# Varying a nanobody against UPF0102 protein DCX00_09565

Target, the Flavobacteriales UPF0102 protein DCX00_09565: MRTTKRGLWGEGLAAKYLQSSGYTIVERNWRWRKLEIDLIARLHDEWVFIEVKTRKKGYLASALEAVDLHKQQRIIEASHHFIRRLSKPPMSIRFDIVCVEFDAVGSRIQHIPDAFISLP

Starting nanobody, numbered sequentially along its chain: EVQLVESGGGLVQAGGSLRLFCAASGFTVSDYGMAWLRQAPGKRREWVALIRPDGSIVYADSVKDRFTISRDNAKNTVSLQMNSLKPEDTAIYFCARKEKYIIDLWGQGTQVTVSS

This is the structural model for those sequences.
């Protein structure tokens, strides 16, 4: 019933963090068919595609593993469909991860810019 | 024990040439897309050249006609011939293995410095 509330809360925190860091949030939870991107933002002339990870502070074996390769492939594919809808080709694109870690006391954000790279 | 080891980096004058080598172990280079990427000081890592399993090759616009990627299946290596080098080519150069859209294996990199 509430499985998406934590995710939406985490995405909200990530969006606020990015805005305070100078990003403009363009889309949230953007979807194309089965593909989705958590946040799409602008920083200067860059289009930034962001995966938000929300997790409780605790057991984190390989928790800083920033990369699920299958998920990266899906995000990159989604970004191609988003970019094709733009009136001007992007000068630069980037893929980031924002990790929101929380406990009973509060939350902490780790922003990993340029976390993975698309190859043609 | 899957790994990539780059070599051949160094200091070269502008207009000069340098050849980089990438030795692969634990897999066959011709089964994958193999790429060279570079990262200049203070800049993001950028793609430079890609050779696909079928032998097709793609270059970034900034290096087109100056750089040549090649593959030696007998030695299980990938090379990058860099000609007409510019100070802007100064970077750490990485060899990488492509799986679908992404890189799933990186080398440690080799420094190329182009002096004016």
């Amino acid at each position: 019933m509430r499985t998406t509330k934590r995710g939406l809360w985490g995405e909200g925190l990530a969006a606020k963090y990015l805005q305070s860091s100078g990003y403009t949030i363009v889309e949230r939870n953007w979807r194309w068919r089965k593909l989705e991107i958590d946040l799409i933002a602008r920083l200067h002339d860059e289009w930034v595609f962001i995966e938000v990870k929300t997790r409780k502070k605790g057991y984190l074996a390989s928790a800083l593993e920033a990369v699920d390769l299958h998920k990266q492939q899906r995000i990159i594919e989604a970004s191609h469909h988003f970019i094709r809808r733009l009136s001007k080709p992007p000068m630069s694109i980037r893929f980031d991860i924002v990790c929101v870690e929380f406990d009973a006391v509060g939350s902490r954000i780790q922003h990993i810019p340029d976390a993975f790279i698309s190859l043609p | 024990e899957v790994q990539l080891v780059e070599s051949g980096g160094g200091l070269v004058q502008a207009g000069g040439s340098l050849r980089l080598f990438c030795a692969a172990s634990g897999f066959t280079v011709s089964d994958y897309g193999m790429a060279w990427l570079r990262q200049a000081p203070g800049k993001r890592r950028e793609w430079v050249a890609l050779i696909r399993p079928d032998g097709s090759i793609v270059y970034a616009d900034s290096v087109k006609d100056r750089f040549t990627i090649s593959r030696d299946n007998a030695k299980n290596t990938v090379s990058l011939q860099m000609n007409s080098l510019k100070p802007e080519d100064t970077a750490i150069y990485f060899c990488a293995r492509k799986e679908k859209y992404i890189i799933d294996l990186w080398g440690q990199g080799t420094q190329v410095t182009v002096s004016s």

All structures and binding effects here are computed predictions, not measurements.

## 1. R52→P + I103→M

Q: In the binder's CDR2, R52 hydrogen-bonds to the backbone of target P120. In CDR3, I103 rests against target L119. Would R52→P + I103→M be expected to bind less well than the parent sequence, our best design so far?

A: Yes, less well, and no reliable pose emerges. Proline cannot donate arginine's hydrogen bond, and methionine may fit poorly beside L119, but their effects cannot be separated.

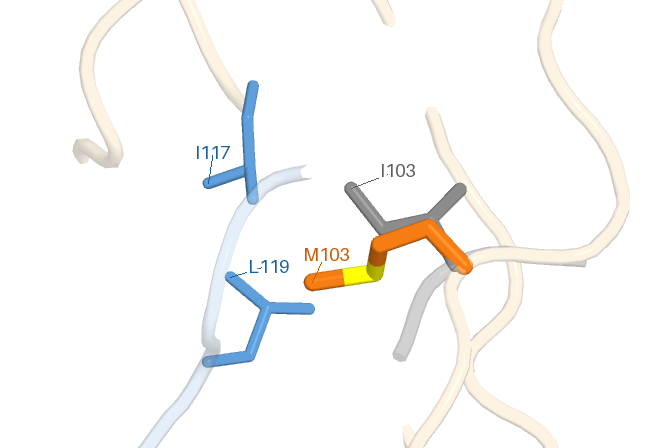
I103→M laid onto the parent's pose near target I117 and L119, with the old side chain gray, the new one orange and target residues blue. Each close-up shows one of several predicted models, with close polar atoms joined by dashes; the description keeps to bonds found in a majority of the models.

## 2. Y101→I

Q: Binder Y101, in CDR3, lies against target helix residues Q73, I76, E77 and H80, and shares a backbone hydrogen bond with target L119. Assume Y101→I is introduced. Is binding predicted to drop?

A: No, it is predicted to stay about level, and the parent stands. Isoleucine keeps Q73, I76 and E77 but loses H80 and the backbone bond. An aromatic ring seems dispensable here.

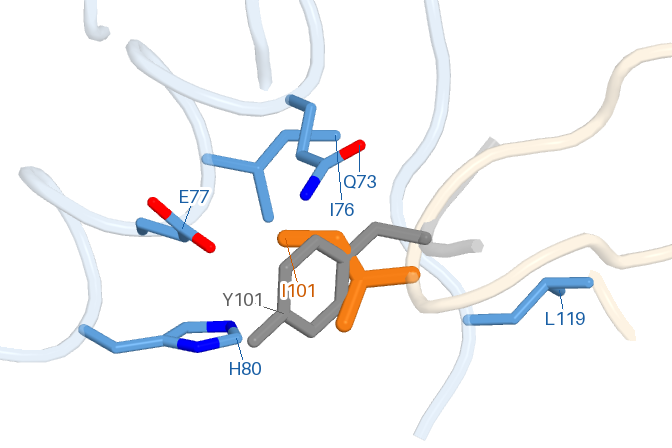
Y101→I with target Q73, I76, E77, H80 and L119.

## 3. R52→S + D104→L

Q: Binder R52 bonds to target P120, while D104 in CDR3 only grazes target L69. What do you predict for complex formation with R52→S + D104→L?

A: It is predicted to be disfavoured, with no dependable pose. Leucine might seem a natural partner for L69, but removing the aspartate may disturb the loop. The serine swap could also contribute.

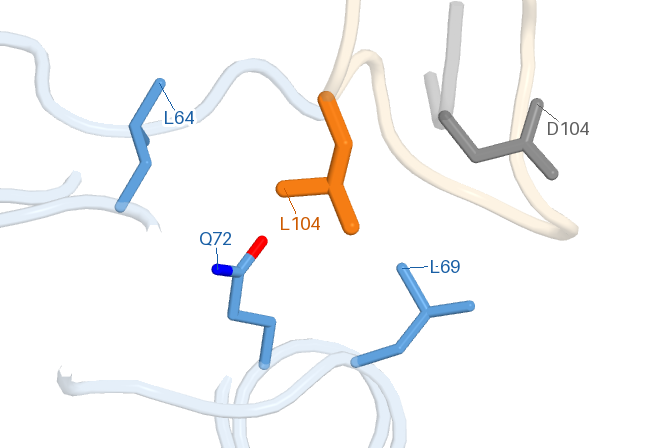
D104→L with target L64, L69 and Q72.

## 4. E99→W

Q: Binder E99, in CDR3, makes only glancing contact with target Q73. Would the E99→W variant be expected to bind less well than the parent sequence?

A: No, it is predicted to bind better, and it becomes the parent. Tryptophan settles against target L69 and H70. Its broad ring probably covers helix surface that the charged glutamate leaves unused.

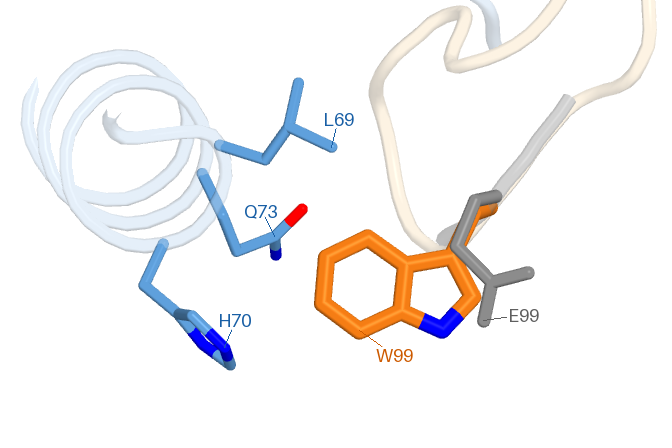
E99→W with target L69, H70 and Q73.

## 5. Y101→M + I103→V

Q: Binder Y101 now touches target Q73, I76 and H80, and its backbone bonds to Q73 and L119. Binder I103 also meets L119. With Y101→M + I103→V, is binding predicted to drop?

A: No, it is predicted to rise, and both swaps are carried forward. M101 keeps the tyrosine's contacts and adds target E77, while V103 still meets L119. Flexible methionine may follow the helix more closely, and smaller valine may ease crowding, but neither earns the credit alone.

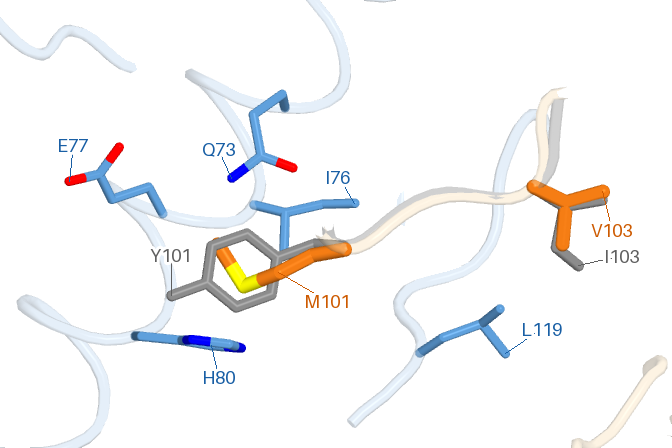
Y101→M + I103→V with target Q73, I76, E77, H80 and L119.

## 6. A35→V + V103→Y

Q: Binder A35, in CDR1, brushes target L119, and V103 sits against the same leucine. How should A35→V + V103→Y affect complex formation?

A: It is predicted to be strongly disfavoured, and the binder finds no convincing pose. Both swaps add bulk around one target side chain, so overcrowding is a plausible cause.

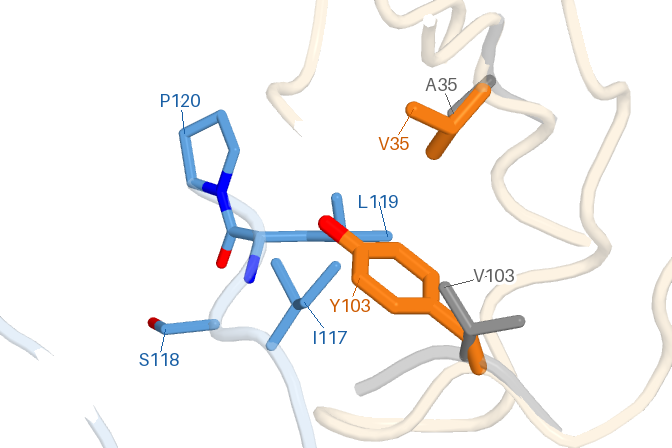
A35→V + V103→Y laid onto the parent's pose near target I117, S118, L119 and P120.

## 7. V103→L + D104→N

Q: Binder V103 contacts target L119, and D104 now rests on target L69. Would V103→L + D104→N be expected to bind less well than the parent sequence?

A: Yes, far less well, with no trustworthy pose. Both swaps look mild, yet leucine is longer and branches differently, and asparagine removes a charge. Either might unsettle CDR3.

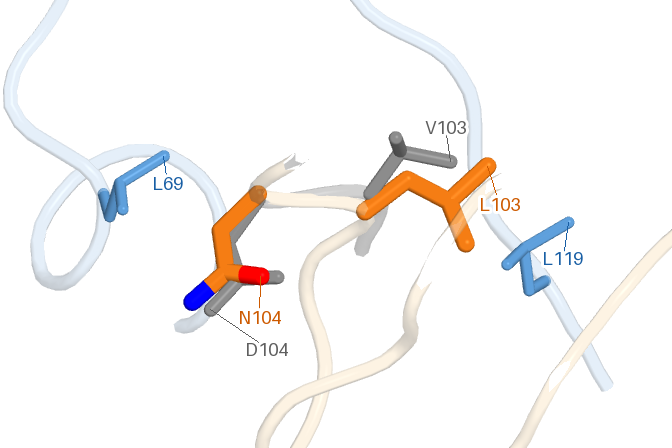
V103→L + D104→N laid onto the parent's pose near target L69 and L119.

## 8. V58→P

Q: Binder V58, in CDR2, has no lasting contact with the target. Suppose we introduce V58→P. Is binding predicted to drop?

A: No, it is predicted to hold roughly steady, so valine stays. Proline also remains clear of the target, which probably explains the tolerance. Elsewhere, binder I102 picks up target I76 without evident benefit.

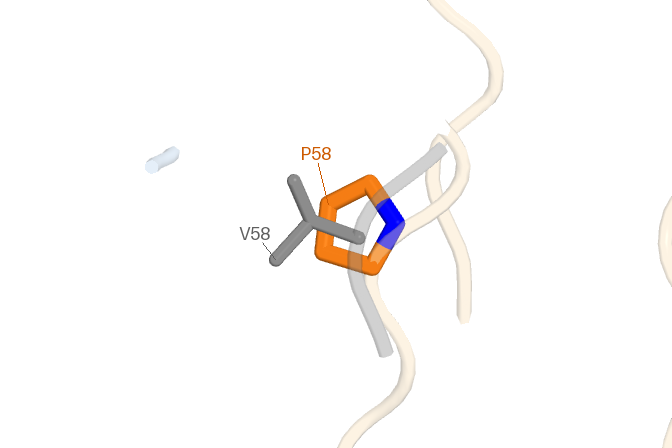
V58→P, with no target residue close enough to draw.

## 9. W99→M + I102→T

Q: Binder W99 covers target L69 and H70, while I102 in CDR3 touches L69 and Q72. What does W99→M + I102→T do to predicted complex formation?

A: It leaves it essentially unaffected, and the parent stands. M99 keeps L69, loses H70 and bonds through its backbone to target Q73. T102 touches target I76 and hydrogen-bonds to Q72 and the I117 backbone. Meanwhile, binder M101 loses Q73 and H80. The new polar bonds may simply offset the lost packing.

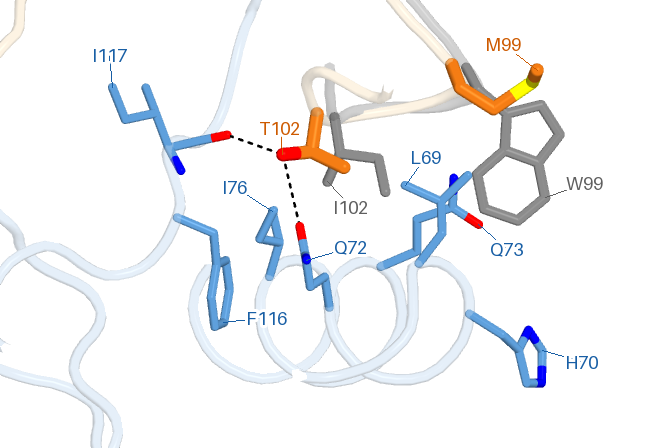
W99→M + I102→T with target L69, H70, Q72, Q73, I76 and I117.

## 10. D104→K

Q: Binder D104 lies against target L69. Would the D104→K variant be expected to bind less well than the parent sequence?

A: Yes, far less well, and no reliable pose remains. This single swap shows that position 104 matters in its own right. Contact with a leucine does not explain a preference for aspartate, so the short acidic side chain may instead support the loop's shape.

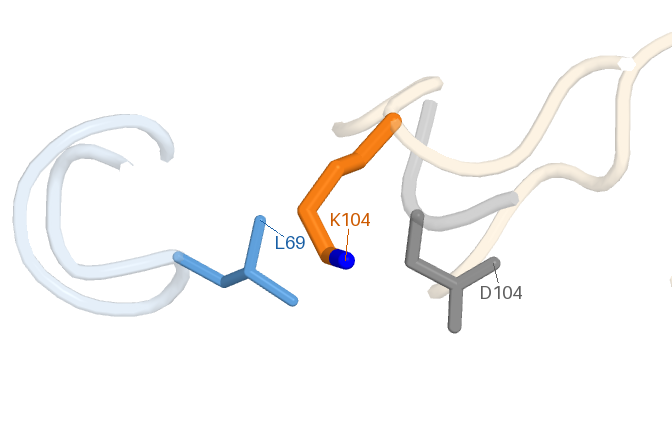
D104→K laid onto the parent's pose near target L69.

## 11. W99→E + M101→Y

Q: Binder W99 contacts target L69 and H70. M101 spans target Q73, I76, E77 and H80, with backbone bonds to Q73 and L119. Assume W99→E + M101→Y restores the starting residues. Is binding predicted to drop?

A: Yes, it is predicted to drop. E99 merely skims Q73, Y101 loses its hold on Q73, and binder I102 shifts from Q72 to Q73. Reduced coverage of the helix is the likely cause, and V103 alone does not preserve the earlier gains.

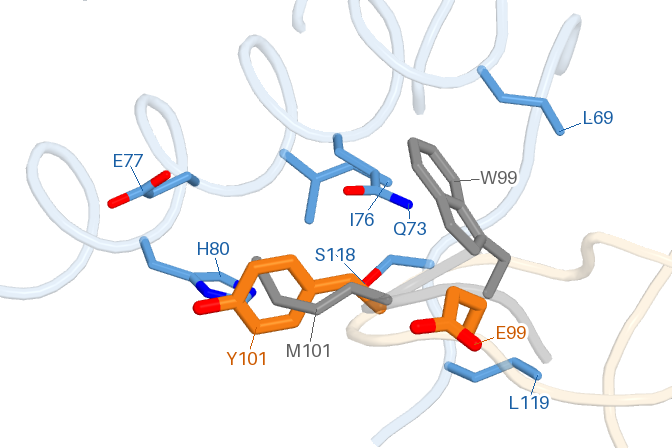
W99→E + M101→Y with target L69, Q73, I76, E77, H80 and L119.

## 12. I102→V

Q: Binder I102 sits against target L69 and Q72. What do you predict for complex formation with I102→V?

A: It is predicted to be favoured, and this variant becomes the parent. Valine keeps both contacts and adds target Q73. Shedding one carbon while keeping the branched shape may let the loop nestle closer to the helix.

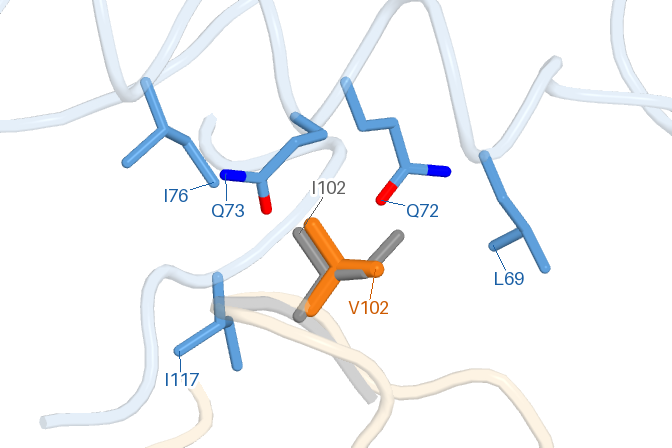
I102→V with target L69, Q72, Q73, I76 and I117.

## 13. M101→L + V103→I

Q: Binder M101 stretches from target Q73 to H80, and V103 meets target L119. Would M101→L + V103→I be expected to bind less well than the parent sequence?

A: Yes, less well. L101 keeps Q73, I76 and both backbone bonds but loses E77 and H80, while I103 still touches L119. Leucine's shorter reach may cost packing, though isoleucine at 101 loses H80 without evident harm, so the extra bulk at 103 may matter too.

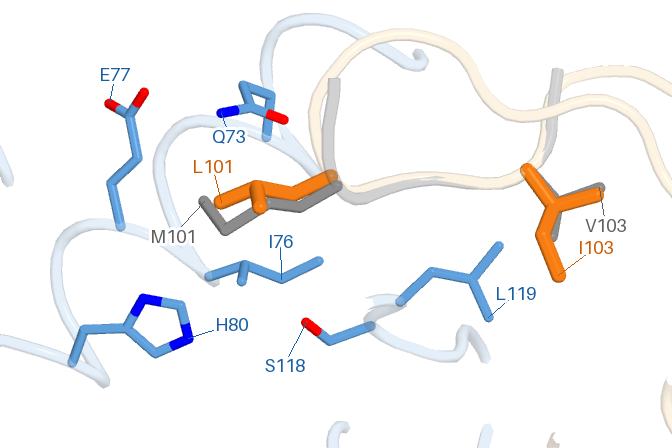
M101→L + V103→I with target Q73, I76, E77, H80 and L119.

## 14. L50→S + R52→V

Q: In CDR2, binder L50 leans on target P120, and R52 bonds to that proline's backbone. If we introduce L50→S + R52→V, is binding predicted to drop?

A: No, it is predicted to stay about level, and the parent is kept. Neither new residue holds a steady target contact, although binder framework residue R45 gains a hydrogen bond to the backbone of target D114. Either that compensates, or the lost contacts contribute little.

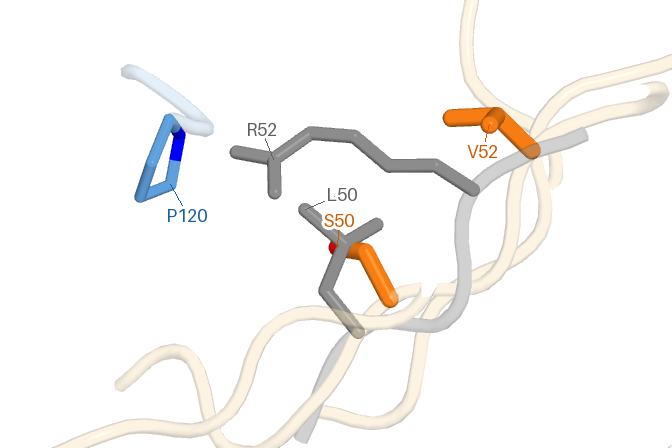
L50→S + R52→V with target P120.

## 15. L50→V + R52→I

Q: Again, binder L50 touches target P120 and R52 bonds to its backbone. How should L50→V + R52→I affect complex formation?

A: It is predicted to be favoured, and both swaps enter the parent. V50 keeps a nonpolar contact with the proline ring, while I52 has no lasting target contact. The arginine's bond therefore looks dispensable. The contacts do not explain the gain, and neither swap is isolated.

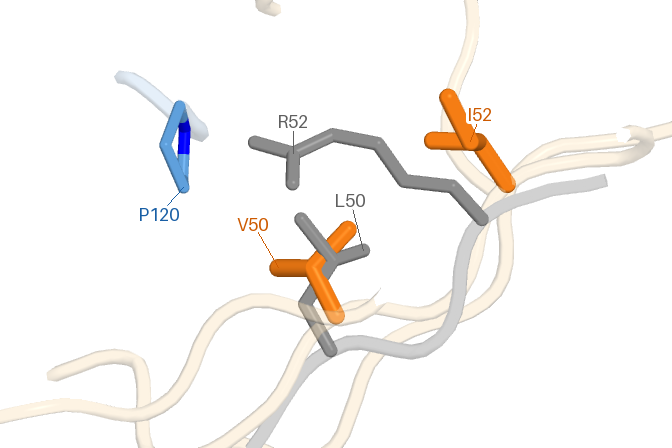
L50→V + R52→I with target P120.

## 16. V103→Y + D104→N

Q: Binder V103 rests on target L119, and D104 on target L69. Would V103→Y + D104→N be expected to bind less well than the parent sequence?

A: Yes, far less well, with no credible pose. Each swap has already appeared in another poorly faring pair. Crowding at 103, loss of the acid at 104, or both could be responsible.

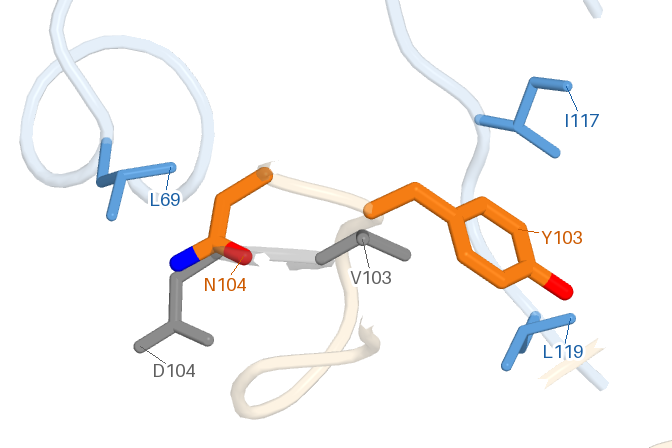
V103→Y + D104→N laid onto the parent's pose near target L69, I117 and L119.

## 17. V103→M

Q: Binder V103 sits beside target L119. Assume V103→M is introduced alone. Is binding predicted to drop?

A: Yes, it is predicted to drop. Methionine still touches L119, but binder D104 loses target L69 and framework residue W106 loses target I117. The longer side chain probably pushes its neighbours away, which fits the other variants that enlarge this position.

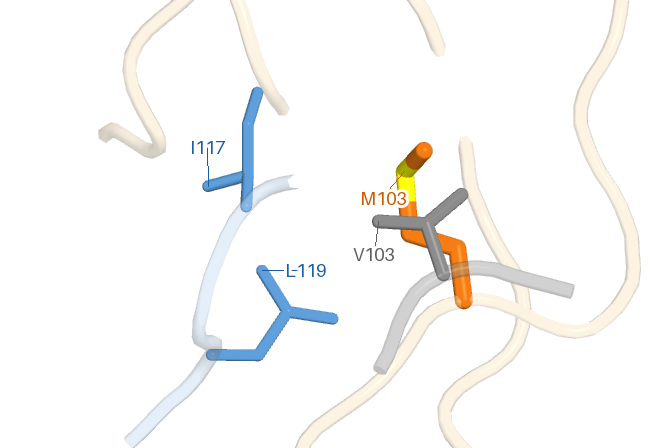
V103→M with target I117 and L119.

## 18. V102→F + D104→S

Q: Binder V102 contacts target L69, Q72 and Q73, and D104 also touches L69. What do you predict for complex formation with V102→F + D104→S?

A: It is predicted to be strongly disfavoured. F102 lies against target Q73 and I76, and S104 scarcely reaches L69. Binder W99 loses target L69 and H70, and M101 loses its backbone bond to Q73. The bulky ring, the missing aspartate or both may displace the loop.

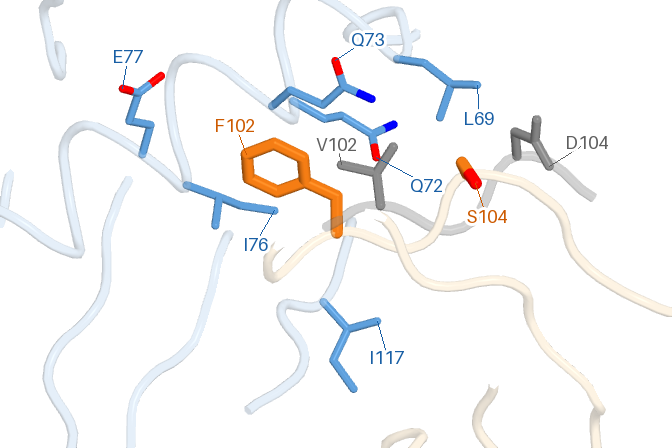
V102→F + D104→S with target L69, Q72, Q73, I76 and I117.

## What this target wants from a binder

The best design is variant 15, carrying L50→V + R52→I + E99→W + Y101→M + I102→V + I103→V. It is predicted to bind far better than the start, and its interface is modelled with confidence.

Final nanobody: EVQLVESGGGLVQAGGSLRLFCAASGFTVSDYGMAWLRQAPGKRREWVAVIIPDGSIVYADSVKDRFTISRDNAKNTVSLQMNSLKPEDTAIYFCARKWKMVVDLWGQGTQVTVSS

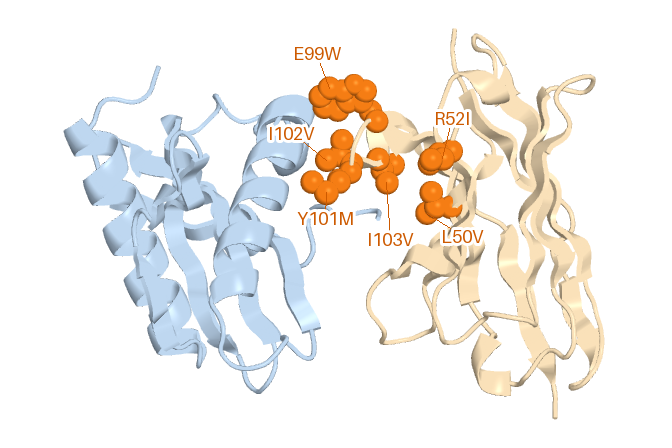
The final complex, with the target pale blue, the binder pale orange and the side chains that differ from the start as orange spheres.

Along the target helix from L69 to H80, the predictions favour a closely fitted, largely nonpolar CDR3. That means a broad tryptophan at binder position 99 and a compact valine at 102. Between them, a flexible methionine at 101 spans Q73 to H80 and bonds through its backbone to Q73 and L119.

Around target I117, L119 and P120, the predictions favour modest nonpolar side chains, with valine at binder position 103 and, as part of a pair with I52, at 50. Binder A35, L37, W47, K98 and W106 complete this patch. Framework residue R44 forms salt bridges with target E46 and D114, though no variant tests their importance.

The predictions argue against enlarging binder position 103 or replacing D104, since every variant that does either fares worse. They also suggest caution with bulk at 35 and 102, each tried only in a pair. Extra hydrogen bonds bring no evident gain by themselves, and the fit of CDR3 appears to matter more.